The target is a DUF952 domain-containing protein from Streptacidiphilus.

Target sequence: MLFHLTPLDAWLEHPDRPYTTPSLALEGFIHCSADEDQALEVANARFRAARGPLMVLLVDEGVLDPPVRWEEAKDGGTYPHVYGPVNRAAVVGMLEVRRDAEGRWASLAVWS

Starting binder sequence: SLEENLAFFDAFHQKAVAYIVRQYEEEGIPEEEALRKLEKAGLAYEYQVAAYIAEENRRRRARGEPLLQ

A model of the two together, with the target as the first chain:
């Protein structure tokens, strides 16, 4: 199961085509995380000031059309990168990223 | 499970609708924009459910099982 962070607005923008990100055009792949801890770390590093709902897409690698490569980042962690647009059939769940009282991204939850 | 995943998609759609309504009422986005966003959210839900059922039916066909409607 891959975890992909997206603003809700980005997920809703083009519902009639595979999901894409600016990183796909700029870097050649979509950034994903291996688990909740990795996803929360990225949320706080890259989405700290985000406005509106921040979501995690749960991506089933077995249904995913593009290849996945596991690549090492500067922090020494290994992160899954999706080399193409995410076919929507591969998205099997969606979680809300919840802030704590200090405004940090602290948990993933079924959207309550 | 299939039922749990479908319930998640429905709950997600309900929350997306609530968010768009809040943008209209509290943040003051134009009514036309809110209606267009609501339409897109509905399509996102419908396409997600249809894609999920189609993939489940692909797996059922491979196993020789009855297909979902």
């Amino acid at each position: 199961m891959l975890f992909h962070l997206t603003p809700l607005d980005a997920w809703l923008e083009h519902p009639d085509r595979p999901y894409t990100t600016p990183s796909l055009a700029l870097e050649g792949f979509i950034h994903c995380s291996a688990d909740e801890d990795q996803a929360l770390e990225v949320a706080n590093a890259r989405f700290r000031a985000a406005r509106g709902p921040l979501m995690v897409l749960l991506v089933d690698e077995g249904v995913l059309d593009p290849p996945v490569r596991w690549e090492e980042a500067k922090d020494g962690g290994t992160y899954p990168h999706v080399y193409g647009p995410v076919n929507r059939a591969a998205v099997v769940g969606m979680l809300e990223v919840r802030r704590d009282a200090e405004g940090r991204w602290a948990s993933l939850a079924v959207w309550s | 499970s299939l039922e749990e995943n479908l319930a998640f998609f429905d709950a997600f759609h309900q929350k997306a609708v609530a968010y768009i309504v809040r943008q209209y009422e509290e943040e003051g986005i134009p009514e036309e924009e809110a209606l267009r966003k609501l339409e897109k959210a509905g399509l996102a839900y419908e396409y997600q459910v249809a894609a999920y059922i189609a993939e489940e039916n692909r797996r059922r066909r491979a196993r020789g099982e009855p297909l979902l409607q």

All structures and binding outcomes here are computed predictions, not measurements.

## Variant 1: K40M and Y47H

In the binder's second helix, K40 forms a salt bridge and a backbone hydrogen bond with target E13 and rests on P15, while Y47 lies against target P15 and D16. In silico, the pair looks like a wash, so the starting design remains the running best. M40 keeps only P15, while H47 touches D16 and hydrogen-bonds to the P15 backbone. Either the links to E13 matter little or other changes offset their loss.

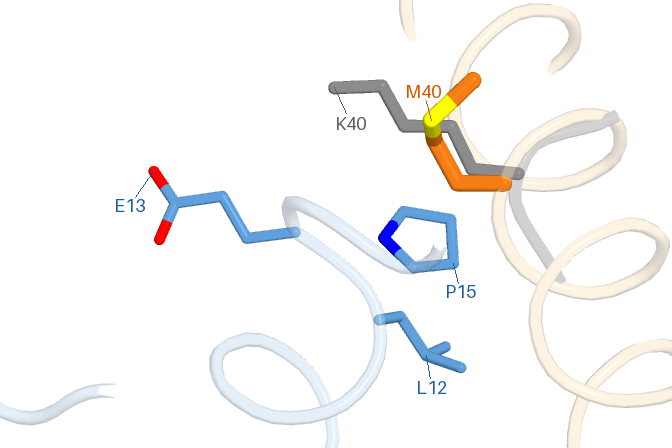
K40M beside target L12, E13 and P15, with the old side chain gray, the new one orange and target residues blue. Dashes in these pictures mark polar contacts in a single prediction; the text follows the consensus of the predictions, so the two can differ.

## Variant 2: Y19Q and A44M

Y19, in the binder's first helix, contacts target L8, D9, G52 and P53 and hydrogen-bonds to D9. A44, in the second, grazes target W11, L12 and P15. This variant is predicted to bind far more loosely than the running best, and it has no reliable pose. Glutamine may be a poor substitute for a broad ring, or methionine may crowd the interface.

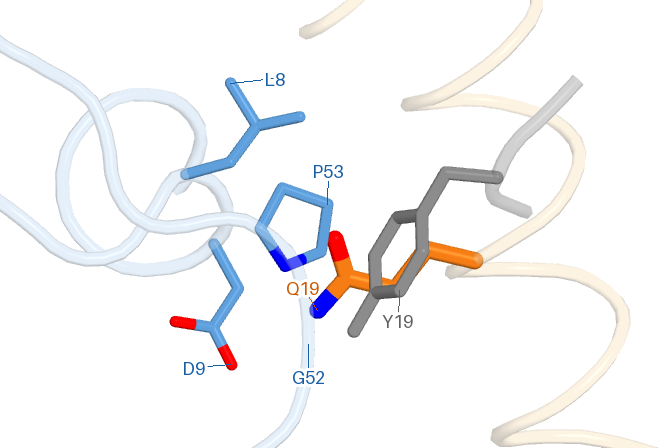
Y19Q with target L8, D9, G52 and P53.

## Variant 3: A16Y and Q23Y

Binder A16 sits against target L8, and Q23 brushes target D9. The predicted change in binding is a large decrease. No trustworthy pose emerges, perhaps because a tyrosine cannot fit where alanine already reaches the target.

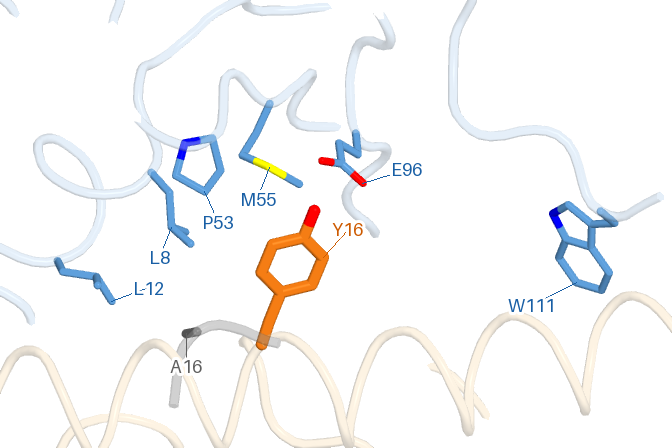
A16Y near target L8, L12, P53 and W111.

## Variant 4: A41H and Q48D

Binder A41 touches target L12. Q48 lies against target W11 and M94 and hydrogen-bonds to the backbone of R88 and V91. Incorporating these substitutions is expected to reduce affinity sharply, and the binder's placement becomes uncertain. Aspartate is shorter than glutamine and cannot donate the same hydrogen bonds, although the histidine could also be responsible.

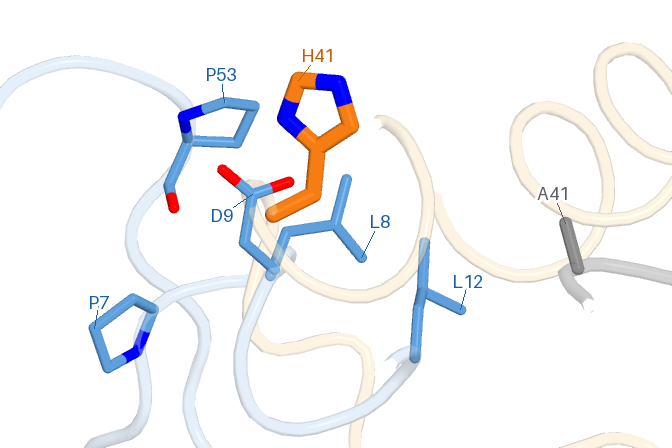
A41H near target L8, D9 and L12, with the variant laid onto the earlier design's pose.

## Variant 5: Q48L and E55Y

Q48 is replaced again, along with binder E55, which rests on target V63. Predicted affinity stands far below that of the running best, with no dependable pose. Like aspartate, leucine lacks a side-chain amide, which suggests that Q48's hydrogen bonds matter. Neither variant changes it alone, however.

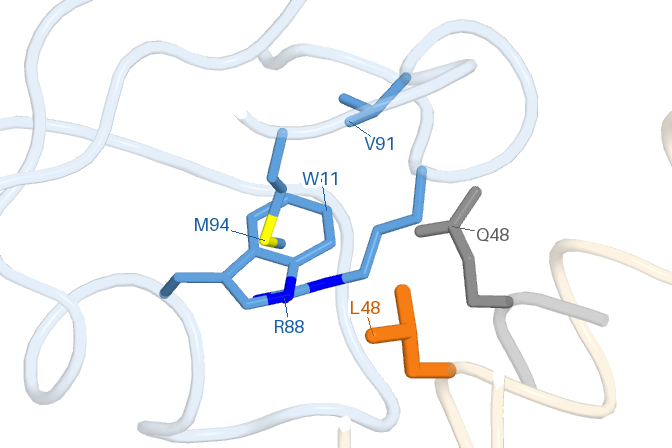
Q48L with target W11, R88, V91 and M94.

## Variant 6: A41F and L43M

Binder A41 contacts target L12, and L43 contacts target P15. The change hurts predicted binding and leaves the pose unresolved. As with histidine, a rigid ring at position 41 may be hard to accommodate beside target L12.

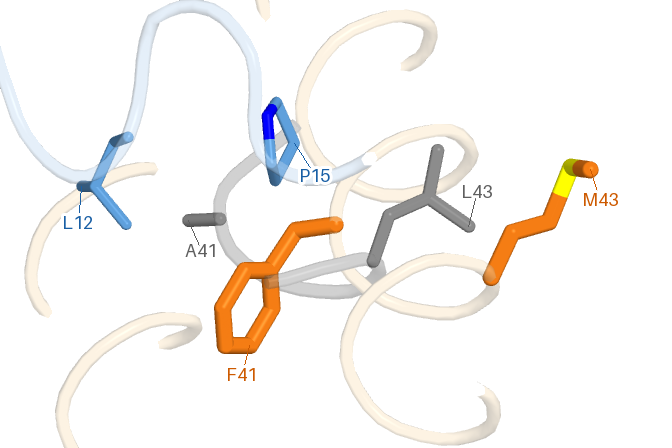
A41F and L43M beside target L12 and P15.

## Variant 7: N5D and I20W

In the binder's first helix, N5 only skims target V92, and I20 skims target L12. Computationally, this looks like a major downgrade, with no convincing pose. The faint original contacts explain little, though tryptophan's bulk or aspartate's charge could interfere.

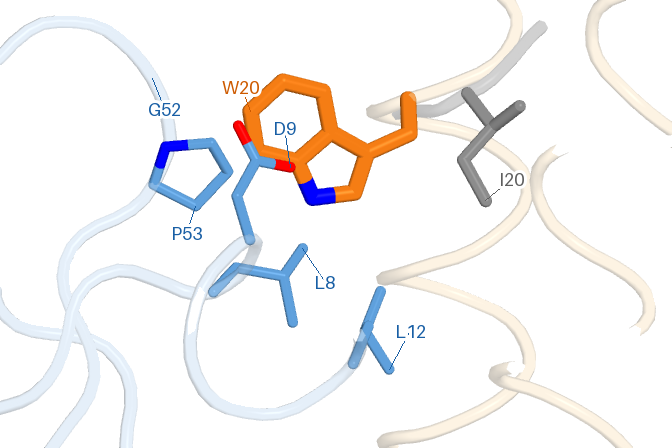
I20W near target L8, D9, L12 and P53, with the variant laid onto the earlier design's pose.

## Variant 8: K15R and A41L

Binder K15 lies on target W111 and hydrogen-bonds to the S112 backbone, while A41 meets target L12. Predicted binding is about the same as for the running best, which stays unchanged. R15 both lies on W111 and bonds to its backbone, and L41 lightly touches target L12 and P15.

The pose shifts, moving binder F8 from target V110 to V92, G93 and M94. Binder F12 loses target M55, and A16 loses target L8. This adjustment may make room for leucine, which is more flexible than the rings tried at position 41.

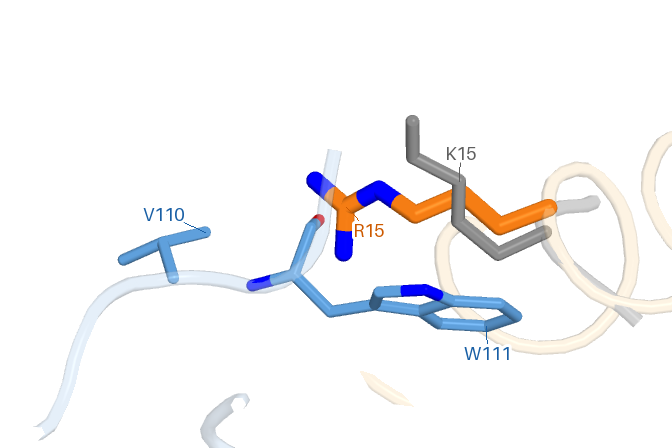
K15R beside target V110 and W111, with the old binder laid onto the new pose.

## Variant 9: F9L and Y47F

Binder F9 covers target V92 and M94, and Y47 lies against target P15 and D16. The predicted change in binding is a clear increase, so both substitutions enter the running best.

F47 keeps tyrosine's partners, suggesting that the hydroxyl is dispensable. L9 makes no lasting contact, but binder F8 moves onto target V92, G93 and M94, while the contacts with V110 and M55, and that of A16 with target L8, are lost. The smaller leucine may let F8 settle there. Variant 8 shows the same rearrangement without a gain, so the contacts do not fully explain the improvement.

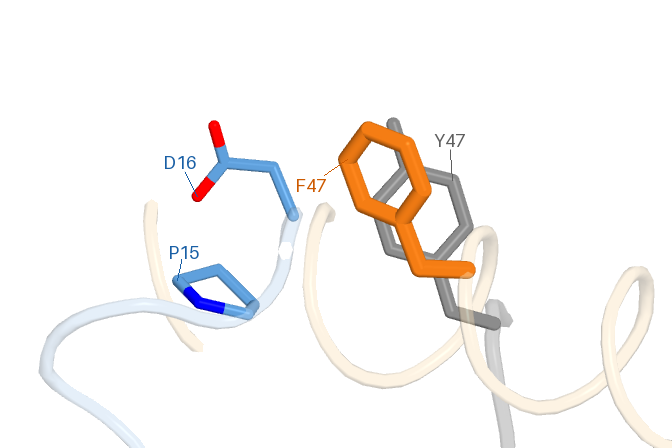
Y47F against target P15 and D16.

## Variant 10: F8Y and K40R

Binder F8 now spans target V92, G93 and M94, and K40 hydrogen-bonds to the backbone of target E13. Incorporating the pair is predicted to reduce affinity. Y8 gains a hydrogen bond to the M94 backbone but leaves V92, and R40 touches E13 without bonding. Binder F12 regains target M55, while N5 loses V92 and Y52 loses A89. The new hydrogen bond may not repay the lost packing.

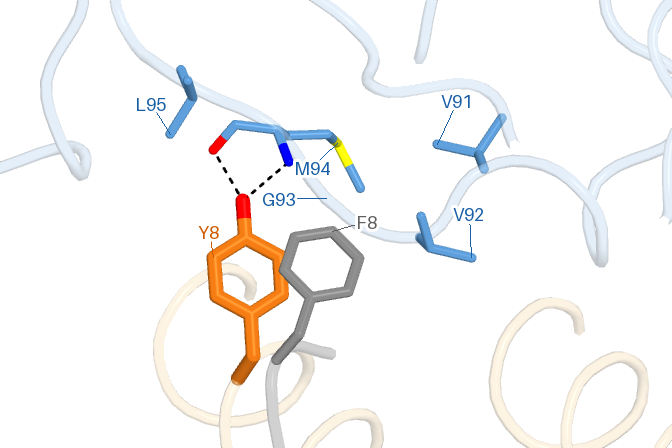
F8Y along target V91 to L95.

## Variant 11: V21T and A44N

Binder V21 has no stable contact with the target, and A44 touches target P15. Predicted affinity stands far above that of the running best, and both substitutions are carried forward.

T21 stays out of contact. N44 hydrogen-bonds to target W11 and R88 and nestles against L12 and P15. Nearby, binder Q48 gains packing on W11 and a hydrogen bond to R88, and K40 gains packing on E13. The likely source of the gain is asparagine's compact amide, which can both donate and accept hydrogen bonds, unlike the alanine or methionine tried here.

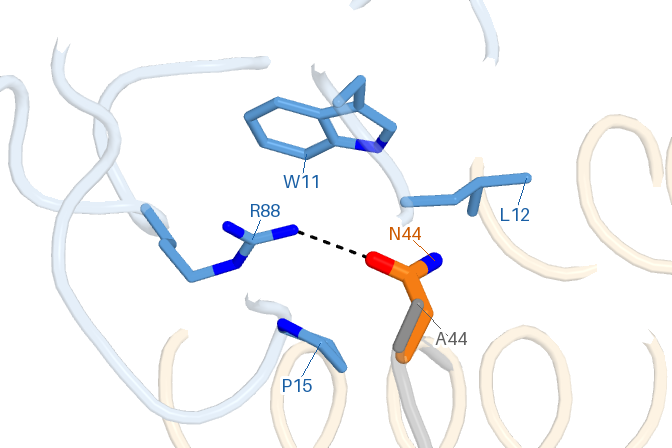
A44N among target W11, L12, P15 and R88.

## Variant 12: F12L and Y19Q

Binder F12 sits in a hydrophobic patch of target L8, W11, L12, M94 and W111. Y19 now contacts target L8, P53 and W111. The change severely hurts predicted binding, and no credible pose remains. Removing both rings probably strips too much nonpolar surface from the first helix. Y19Q has now featured twice in a large loss, though never alone.

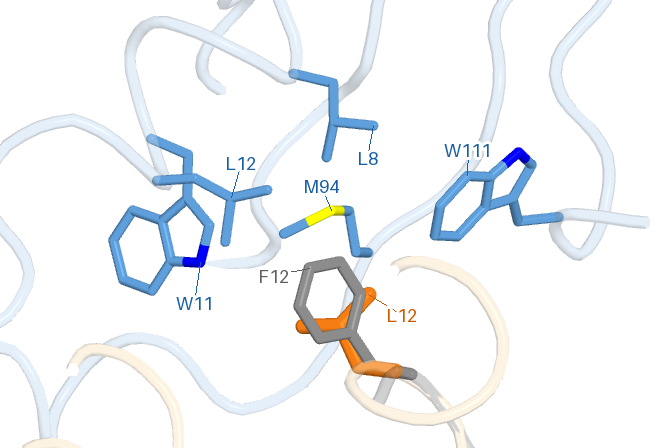
F12L near target L8, W11, L12, M94 and W111, with the variant laid onto the earlier design's pose.

## Variant 13: K37H and F47A

Binder K37 just reaches target D9, and F47 covers target P15 and D16. In the model, this looks like a downgrade. H37 makes no persistent contact, and A47 only grazes target P15 and R88. Binder K40 regains its salt bridge, L43 touches P15 and N44 bonds to the W11 backbone, but these apparently do not compensate. Since histidine, tyrosine and phenylalanine all reach D16, position 47 seems to need a ring's surface.

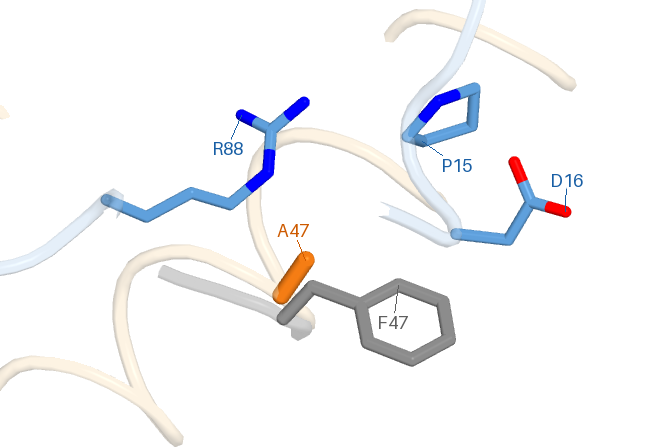
F47A with target P15, D16 and R88.

## Variant 14: A16W and Y52M

Binder A16 now touches target W111, while Y52 rests on target A89 and hydrogen-bonds to the V91 backbone. The variant is expected to bind far more loosely than the running best, and its pose is unreliable. Tryptophan, like tyrosine earlier, may overfill position 16, and methionine cannot reproduce Y52's hydrogen bond.

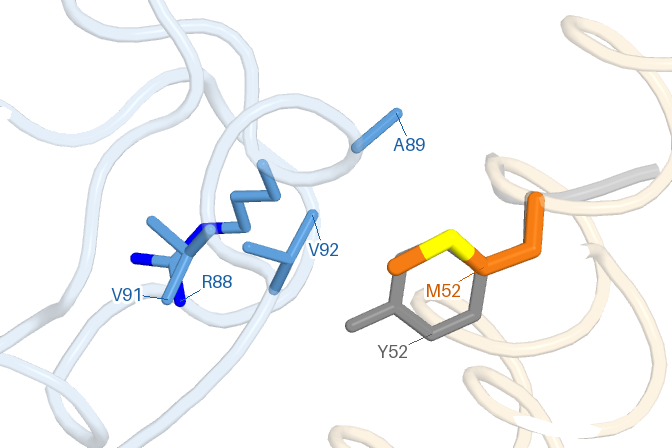
Y52M near target R88, A89, V91 and V92.

## Variant 15: F12I and Y19F

Binder F12 contacts target L8, W11, L12, M94 and W111, and Y19 contacts target L8, P53 and W111. The predicted change in binding is a decrease. F19 keeps all of tyrosine's partners, whereas I12 retains only M94 and W111, so an underfilled patch is the likelier cause. Binder N44 also loses its bond to target R88, and N5 leaves V92. K40 trades its backbone bond with E13 for a salt bridge, and A51 gains contact with R88.

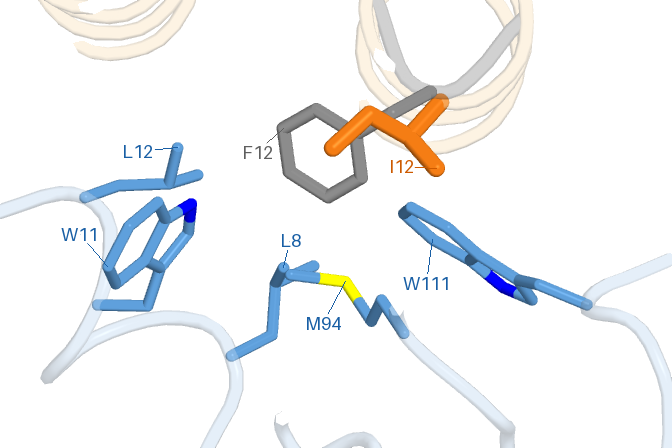
F12I among target L8, W11, L12, M94 and W111.

## Variant 16: D10E and N44A

Binder D10 makes no regular contact with the target, while N44 bonds to target W11 and R88 and touches L12 and P15. Incorporating these substitutions is predicted to reduce affinity greatly. E10 also stays out of contact. A44 keeps only P15, and binder Q48 loses the W11 packing and R88 hydrogen bond it gained in variant 11. This reversal strongly suggests that N44 both grips the target and supports Q48.

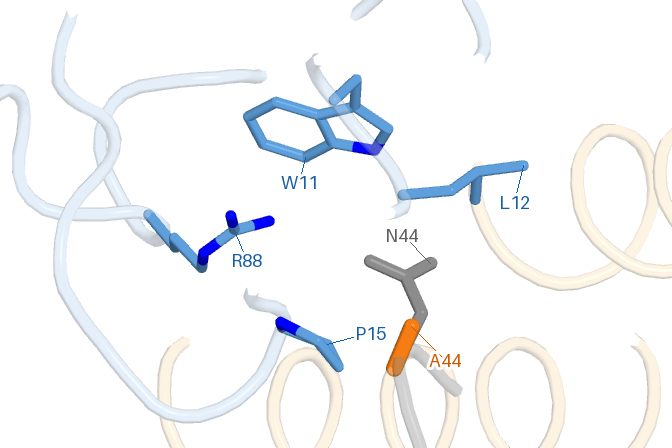
N44A with target W11, L12, P15 and R88.

## What the target wants

The best design overall is variant 11, which carries F9L, V21T, A44N and Y47F. It has a confidently modelled interface and is predicted to bind far better than the starting design.

Final binder sequence: SLEENLAFLDAFHQKAVAYITRQYEEEGIPEEEALRKLEKAGLNYEFQVAAYIAEENRRRRARGEPLLQ

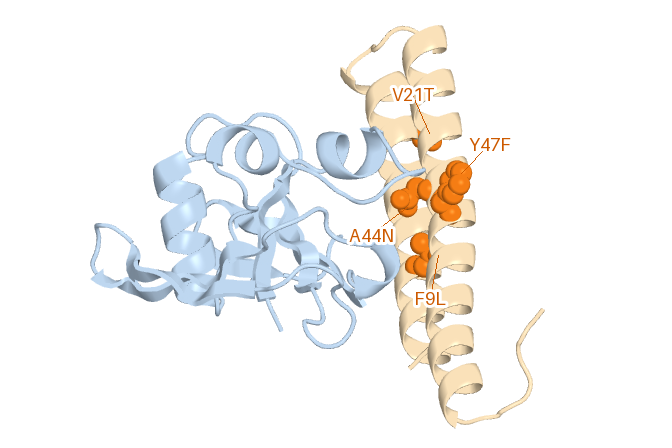
The final complex, with the target pale blue, the binder pale orange and side chains that differ from the start as orange spheres.

Because substitutions come in pairs, the preferences at single positions are inferences. On the binder's first helix, the predictions favor aromatic side chains: phenylalanine at 8 over target V92, G93 and M94, phenylalanine at 12 in the patch around target W11, and a ring at 19 against target L8, P53 and W111. Position 16 appears best kept small.

On the second helix, they favor amides at 44 and 48, with asparagine bonding to target W11 and R88 and glutamine to R88. A ring at 47 covers target P15 and D16, and tyrosine at 52 reaches the V91 backbone. A salt bridge to target E13 seems optional.

The predictions disfavor rings at binder positions 16 and 41, smaller side chains at 12 and 47, glutamine at 19, and loss of the amide at 44 or 48.